# Mutational analysis of a nanobody against bacterial holo-[acyl-carrier-protein] synthase

Target sequence: MTNIGIDLVKISRIQHAVERWGDRFLKRVFSSQEIDYCYQKKGRAIYASLAARFAAKEAFIKAVSEHVQEPVSWKDCEIGILEGGKPTLLVSECFRKQLFDANLQVSLSHDGDYAIALVFLNIQSHK

Starting nanobody (VHH) sequence: QVQLQESGGGLVQAGGSLRLSCAASERTPLIYRVGWFRQAPGREREFLAQIRLITDRTYYAESVKDRTTISRDNAKNTVYLEMNNLNADDTGIYFCAAATGGVGRRPEEYDYWGQGTQVTVSS

Co-folded model of the target and the binder:
């Protein structure tokens, strides 16, 4: 079984959300690790990095929602960074068992005022 | 523009403690981190401590980490510096500074500065 989620996010929309709602928005959507990673950058790069992660969380929800028992929220997916800077998906404990045999991959990009993320889900049968 | 105001300075006896406050006049732009610095006469500004406001992660200069605490009160938009066991070398002007990003601890890596508050430690 293979499924794909994709999401496109306007970077300026994320910036406006931060400007309007501040840390309440950030803490609702992102983990502490994601916030610190993005904010180690400066200027517009902060918002591009946040937008890419927001897109990844939306893409994750789209890719996995029909394969899990509970509603999926933004914090059920955290974008981690592997050695060499490659992004990876970290799944919340709530869904870790349901997605145990799943191969999940993510790719992020941004250009101009847009960030995009793609999440690839492959579920393998044990039988 | 963000305006920062320090308070809590003054005369303190050696062996005593200080508690300084840094209040921000506005919430925008979003301030990611606040640091405390001090400047003795004829010396450069010395980093003391930093807090990342959203995540509450704290960092301290090695020379003061054992007797210093940085904290915040999100409801009052205020950051505090507490320092114990003061001595004459702690005399100087104490500044709070704020940044909208980055992680650096040098003065030039902070975007906004308070006017400073004098702390004088008597023997």

Residues were numbered sequentially along each chain, not by an antibody scheme. The site on the synthase was largely helical, with hydrophobic Val18, Leu26, Ile35 and Tyr39 lying among charged Asp23, Lys27 and Asp36, beside a loop bearing Lys41 and Lys42. All structures and binding outcomes were computed, not measured, and these predictions would need experimental testing. Each step mutated the template, meaning the best design up to that point.

## Step 1: Leu30Arg

Leu30, in the nanobody's CDR1, rested against target Val18. With arginine there, the design ranked lower. Arg30 only grazed target Tyr47, suggesting that a charged side chain was a poor substitute at this hydrophobic contact.

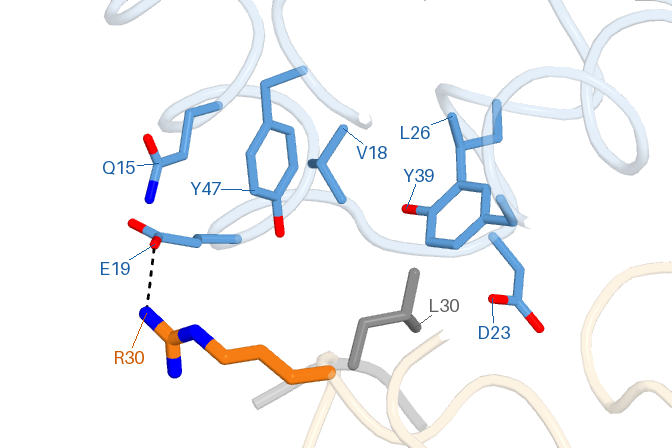
Leu30Arg is shown with the old side chain gray, the new one orange and target residues, including Val18 and Tyr47, blue. Each close-up shows one of several predicted models, with close polar atoms joined by dashes; the description keeps to bonds found in a majority of the models.

## Step 2: Tyr32Arg + Ile54Leu + Arg57Asn

CDR1 Tyr32 hydrogen-bonded to target Asp36 and lay against Tyr39. In CDR2, Ile54 contacted target Asp23, Lys27 and Ile35, while Arg57 formed a salt bridge with Asp36. The variant ranked far lower and could not be placed reliably on the target. No single mutation could be blamed.

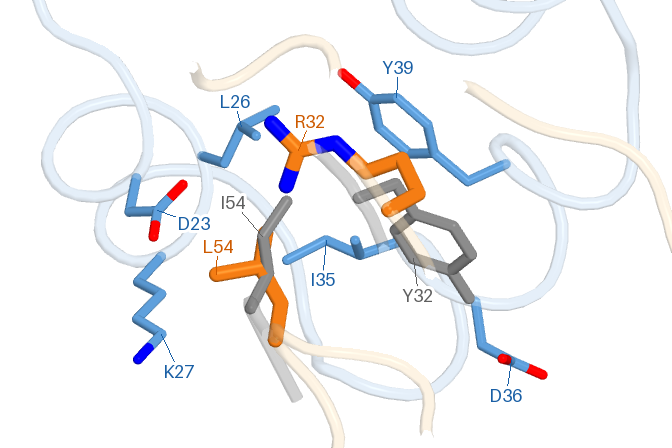
Ile54Leu and Tyr32Arg are shown with target Lys27, Ile35, Asp36 and Tyr39.

## Step 3: Gly102Met

Gly102 in CDR3 made backbone-to-backbone hydrogen bonds with target Tyr39 and Lys41. The methionine variant was predicted to bind far more weakly, and no dependable complex emerged. Such close backbone pairing probably relied on glycine's small size or conformational freedom.

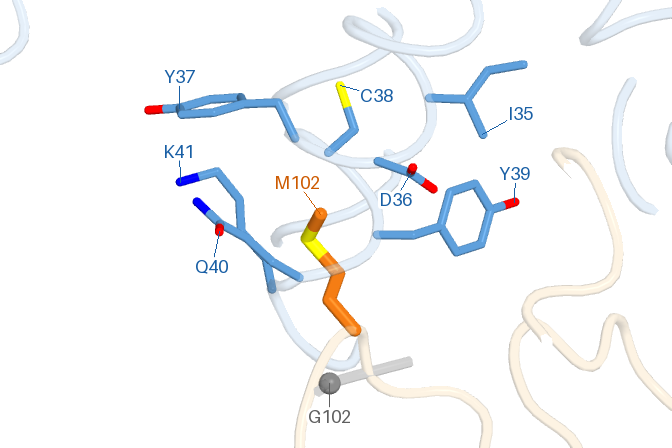
Gly102Met is overlaid on the template's pose near target Tyr39, Gln40 and Lys41.

## Step 4: Gly101Ser

The neighboring Gly101 lightly brushed target Tyr39, Lys41 and Ile46. Serine ranked far lower. It hydrogen-bonded to the backbone of Lys41, but nanobody Gly102 lost its own bond to that residue. The side chain may have distorted the backbone pairing, outweighing contacts gained by nanobody Pro29 and Ile54.

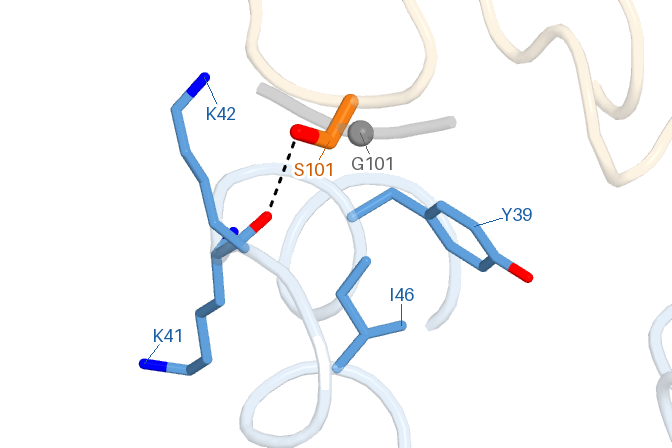
Gly101Ser is shown with target Tyr39, Lys41, Lys42 and Ile46.

## Step 5: Tyr32Leu + Thr55Gly

Nanobody Tyr32 and Thr55 both hydrogen-bonded to target Asp36, and Thr55 in CDR2 also sat against target Ser32 and Ile35. Predicted binding was much weaker, with no well-defined binding mode. Removing both hydroxyl partners of Asp36 was a plausible cause, although the mutations were not separated.

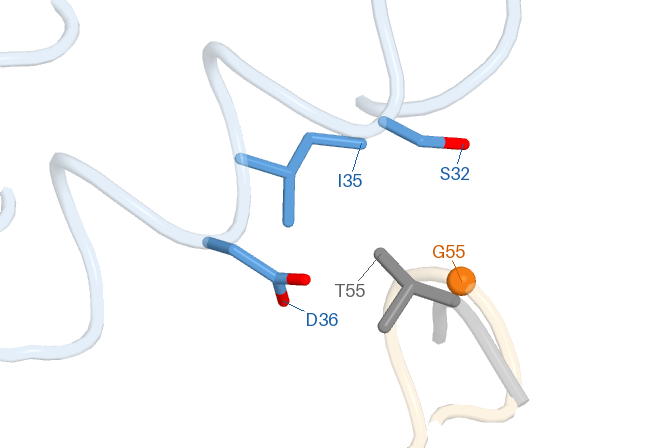
Thr55Gly is overlaid on the template's pose near target Ser32, Ile35 and Asp36.

## Step 6: Arg52Leu

Arg52 in CDR2 formed another salt bridge with target Asp36. Its replacement by leucine ranked lower. Leu52 scarcely reached Asp36, and nanobody Arg57 lost its packing there. The cost may have come from exchanging a charged partner for a bulky nonpolar group near the carboxylate.

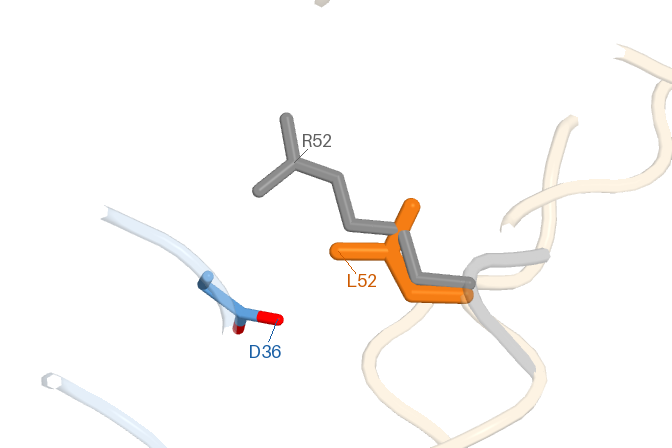
Arg52Leu is shown with target Asp36.

## Step 7: Thr55Asp

Nanobody Thr55, which contacted target Ser32, Ile35 and Asp36, was next mutated alone. The design ranked far lower, and its position on the target was uncertain. Repulsion between the new carboxylate and Asp36 was the likely reason.

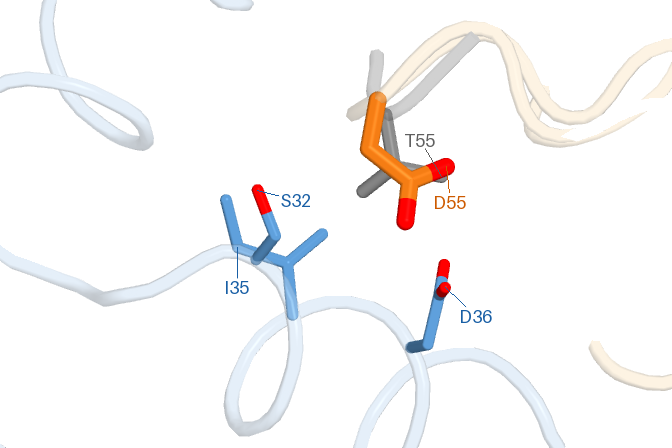
Thr55Asp is overlaid on the template's pose beside target Ser32, Ile35 and Asp36.

## Step 8: Leu30Tyr + Thr55Ser + Glu108Ser

In the template, still the starting nanobody, Leu30 touched target Val18, Thr55 bonded to target Asp36, and CDR3 Glu108 had no stable contact. The triple mutant ranked higher and became the template.

Tyr30 lay across target Val18, Gly22, Leu26 and Tyr39 and hydrogen-bonded to Asp23, while nanobody Ile54 also reached Leu26. Neither serine engaged the target consistently. The ring's broader coverage of the hydrophobic patch offered an explanation, but its contribution was not isolated.

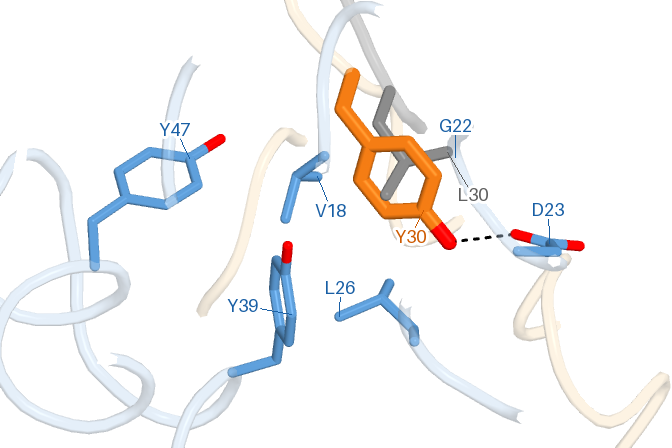
Leu30Tyr is shown with target Val18, Gly22, Asp23, Leu26 and Tyr39.

## Step 9: Ile54Phe + Gly102Glu + Val103Thr

Ile54 nestled among target Asp23, Leu26, Lys27 and Ile35, Gly102 paired with the target backbone, and CDR3 Val103 leaned on target Gln40. This combination was predicted to bind far more weakly and gave no trustworthy interface. Losing Gly102 may have been enough, as in step 3, so the other mutations could not be judged.

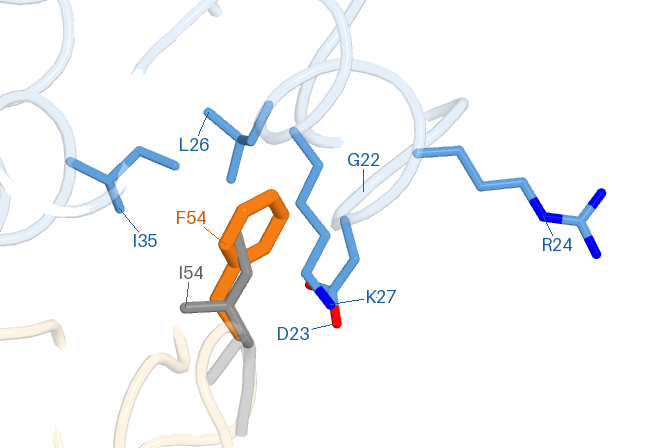
Ile54Phe is overlaid on the template's pose near target Asp23, Leu26, Lys27 and Ile35.

## Step 10: Asp56Glu

Asp56 in CDR2 had no persistent contact with the target. The glutamate variant ranked higher and was carried forward. Glu56 made no lasting contact either, but nanobody Ser55 gained a hydrogen bond to target Asp36, and Tyr30 and Tyr32 added packing against target Asp23 and Asp36, respectively. Target Lys42 lost both a nearby like charge, nanobody Arg33, and a hydrogen bond with nanobody Glu109. The benefit was presumably indirect.

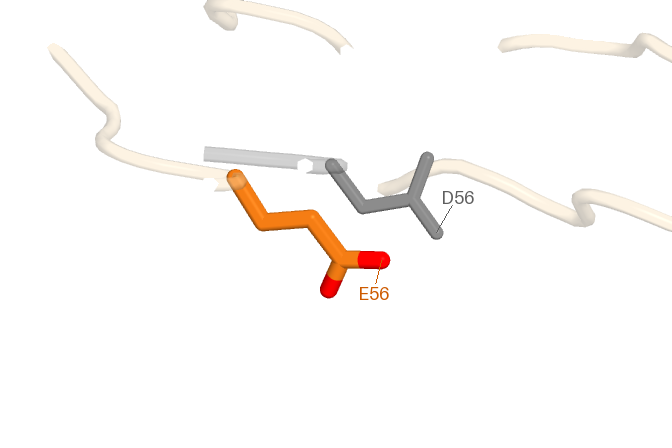
Asp56Glu is shown with no target residue close enough to be drawn.

## Step 11: Arg52Lys + Gly101Ala + Gly102Ile

Nanobody Arg52 paired with target Asp36, and the two CDR3 glycines lay along target Tyr39 and Lys41. Mutating all three gave a design that ranked far lower, without a reliable bound arrangement. Added bulk at the glycines was the likeliest cause, given steps 3 and 4.

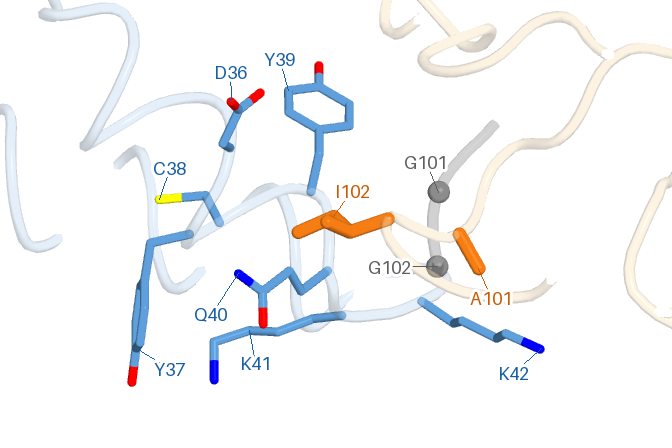
Gly102Ile and Gly101Ala are overlaid on the template's pose near target Tyr39, Gln40 and Lys41.

## Step 12: Tyr30Pro + Gly102Glu

Nanobody Tyr30 covered the patch around target Val18 and Leu26, while Gly102 bonded to target Tyr39 and Lys41. Binding was predicted to be far weaker, and the interface could not be defined. Proline lacked the aromatic ring and hydroxyl, and glutamate probably hindered backbone pairing, so either could have contributed.

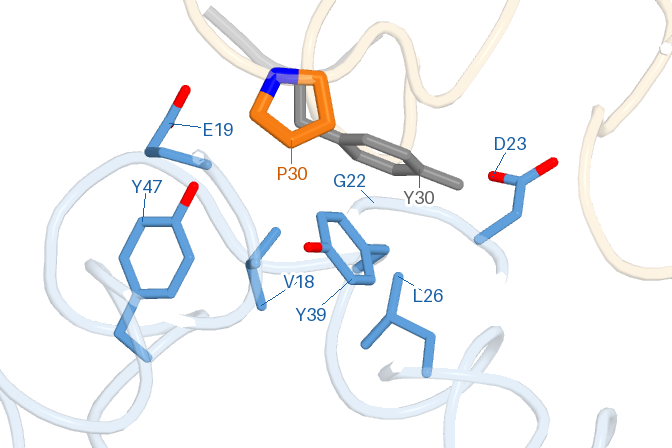
Tyr30Pro is overlaid on the template's pose near target Val18, Asp23, Leu26 and Tyr39.

## Step 13: Gly102Asn

Gly102, the backbone partner of target Tyr39 and Lys41, was changed to asparagine. This variant also ranked far lower and lacked a credible placement. Since polar and hydrophobic replacements fared alike, the problem appeared to be the presence of a side chain at all.

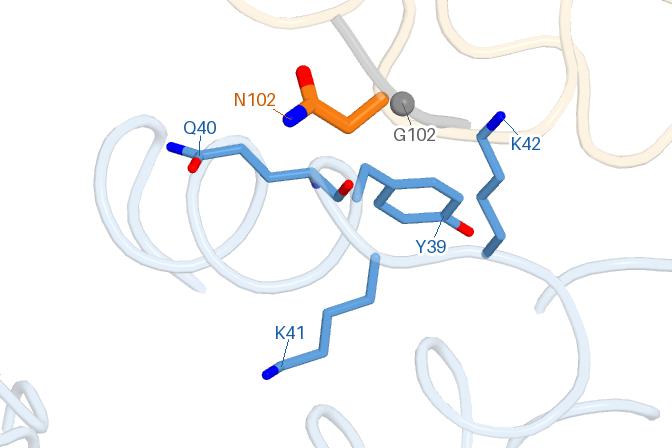
Gly102Asn is overlaid on the template's pose beside target Tyr39, Gln40, Lys41 and Lys42.

## Step 14: Arg52Ala + Arg57Lys

Both CDR2 arginines formed salt bridges with target Asp36. The double mutant was predicted to bind more tightly and became the template. Ala52 and Lys57 made only marginal contact with Asp36, so the contacts did not explain the gain. With nanobody Tyr32 and Ser55 already bonding to that carboxylate, the salt bridges may have been dispensable. Alanine may also have fitted better than the leucine of step 6, although the templates differed and Lys57 confounded the comparison.

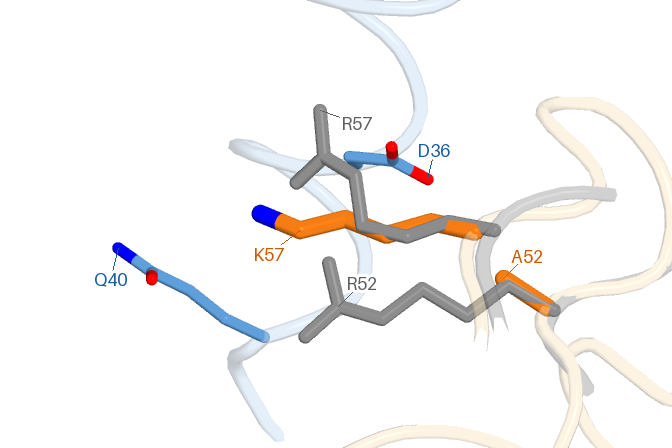
Arg52Ala and Arg57Lys are shown with target Asp36 and Gln40.

## Step 15: Tyr30His

Nanobody Tyr30 contacted target Val18, Gly22, Leu26 and Tyr39 and hydrogen-bonded to Asp23. Histidine ranked lower. It retained all these contacts, which therefore could not account for the difference, but its smaller, more polar ring perhaps buried the patch less effectively.

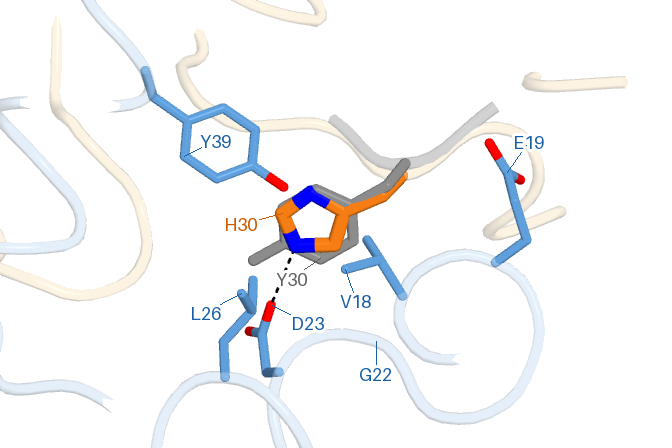
Tyr30His is shown with target Val18, Gly22, Asp23, Leu26 and Tyr39.

## Step 16: Tyr30Trp

The same tyrosine, spanning the hydrophobic patch and target Asp23, was exchanged for tryptophan. The variant was predicted to bind more weakly. Trp30 covered the patch and pressed against Asp23 without hydrogen-bonding to it, suggesting that extra ring area did not compensate for the hydroxyl.

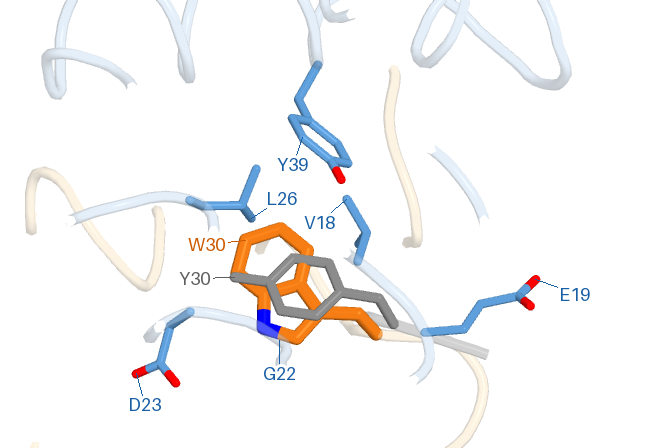
Tyr30Trp is shown with target Val18, Gly22, Asp23, Leu26 and Tyr39.

## Final design and preferences of the site

The best design was the template from step 14, carrying Leu30Tyr + Arg52Ala + Thr55Ser + Asp56Glu + Arg57Lys + Glu108Ser. It ranked far higher than the starting nanobody, and its interface was predicted with confidence.

Final sequence: QVQLQESGGGLVQAGGSLRLSCAASERTPYIYRVGWFRQAPGREREFLAQIALISEKTYYAESVKDRTTISRDNAKNTVYLEMNNLNADDTGIYFCAAATGGVGRRPSEYDYWGQGTQVTVSS

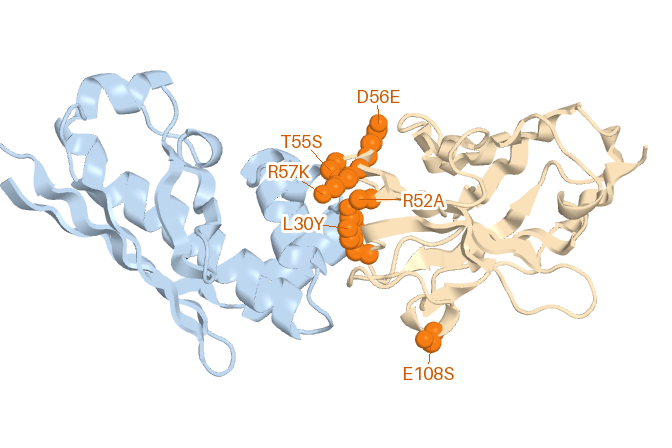
The final complex is shown with the target pale blue, the nanobody pale orange and side chains differing from the start as orange spheres.

The predictions favored tyrosine at nanobody position 30, combining a ring over the hydrophobic patch with a hydrogen bond to target Asp23. They also favored hydroxyl groups at positions 32 and 55 facing target Asp36, and glycines at 101 and 102 for backbone pairing with target Tyr39 and Lys41. Aliphatic Ile54 and Val103 supplied further packing, while framework Arg72 and CDR3 Glu109 formed salt bridges with target Asp23 and Lys42, respectively, although none of these four nanobody residues was mutated alone. Salt bridges to Asp36 were not required. The predictions disfavored side chains at 101 or 102, aspartate at 55, leucine at 52, and arginine, histidine or tryptophan at 30.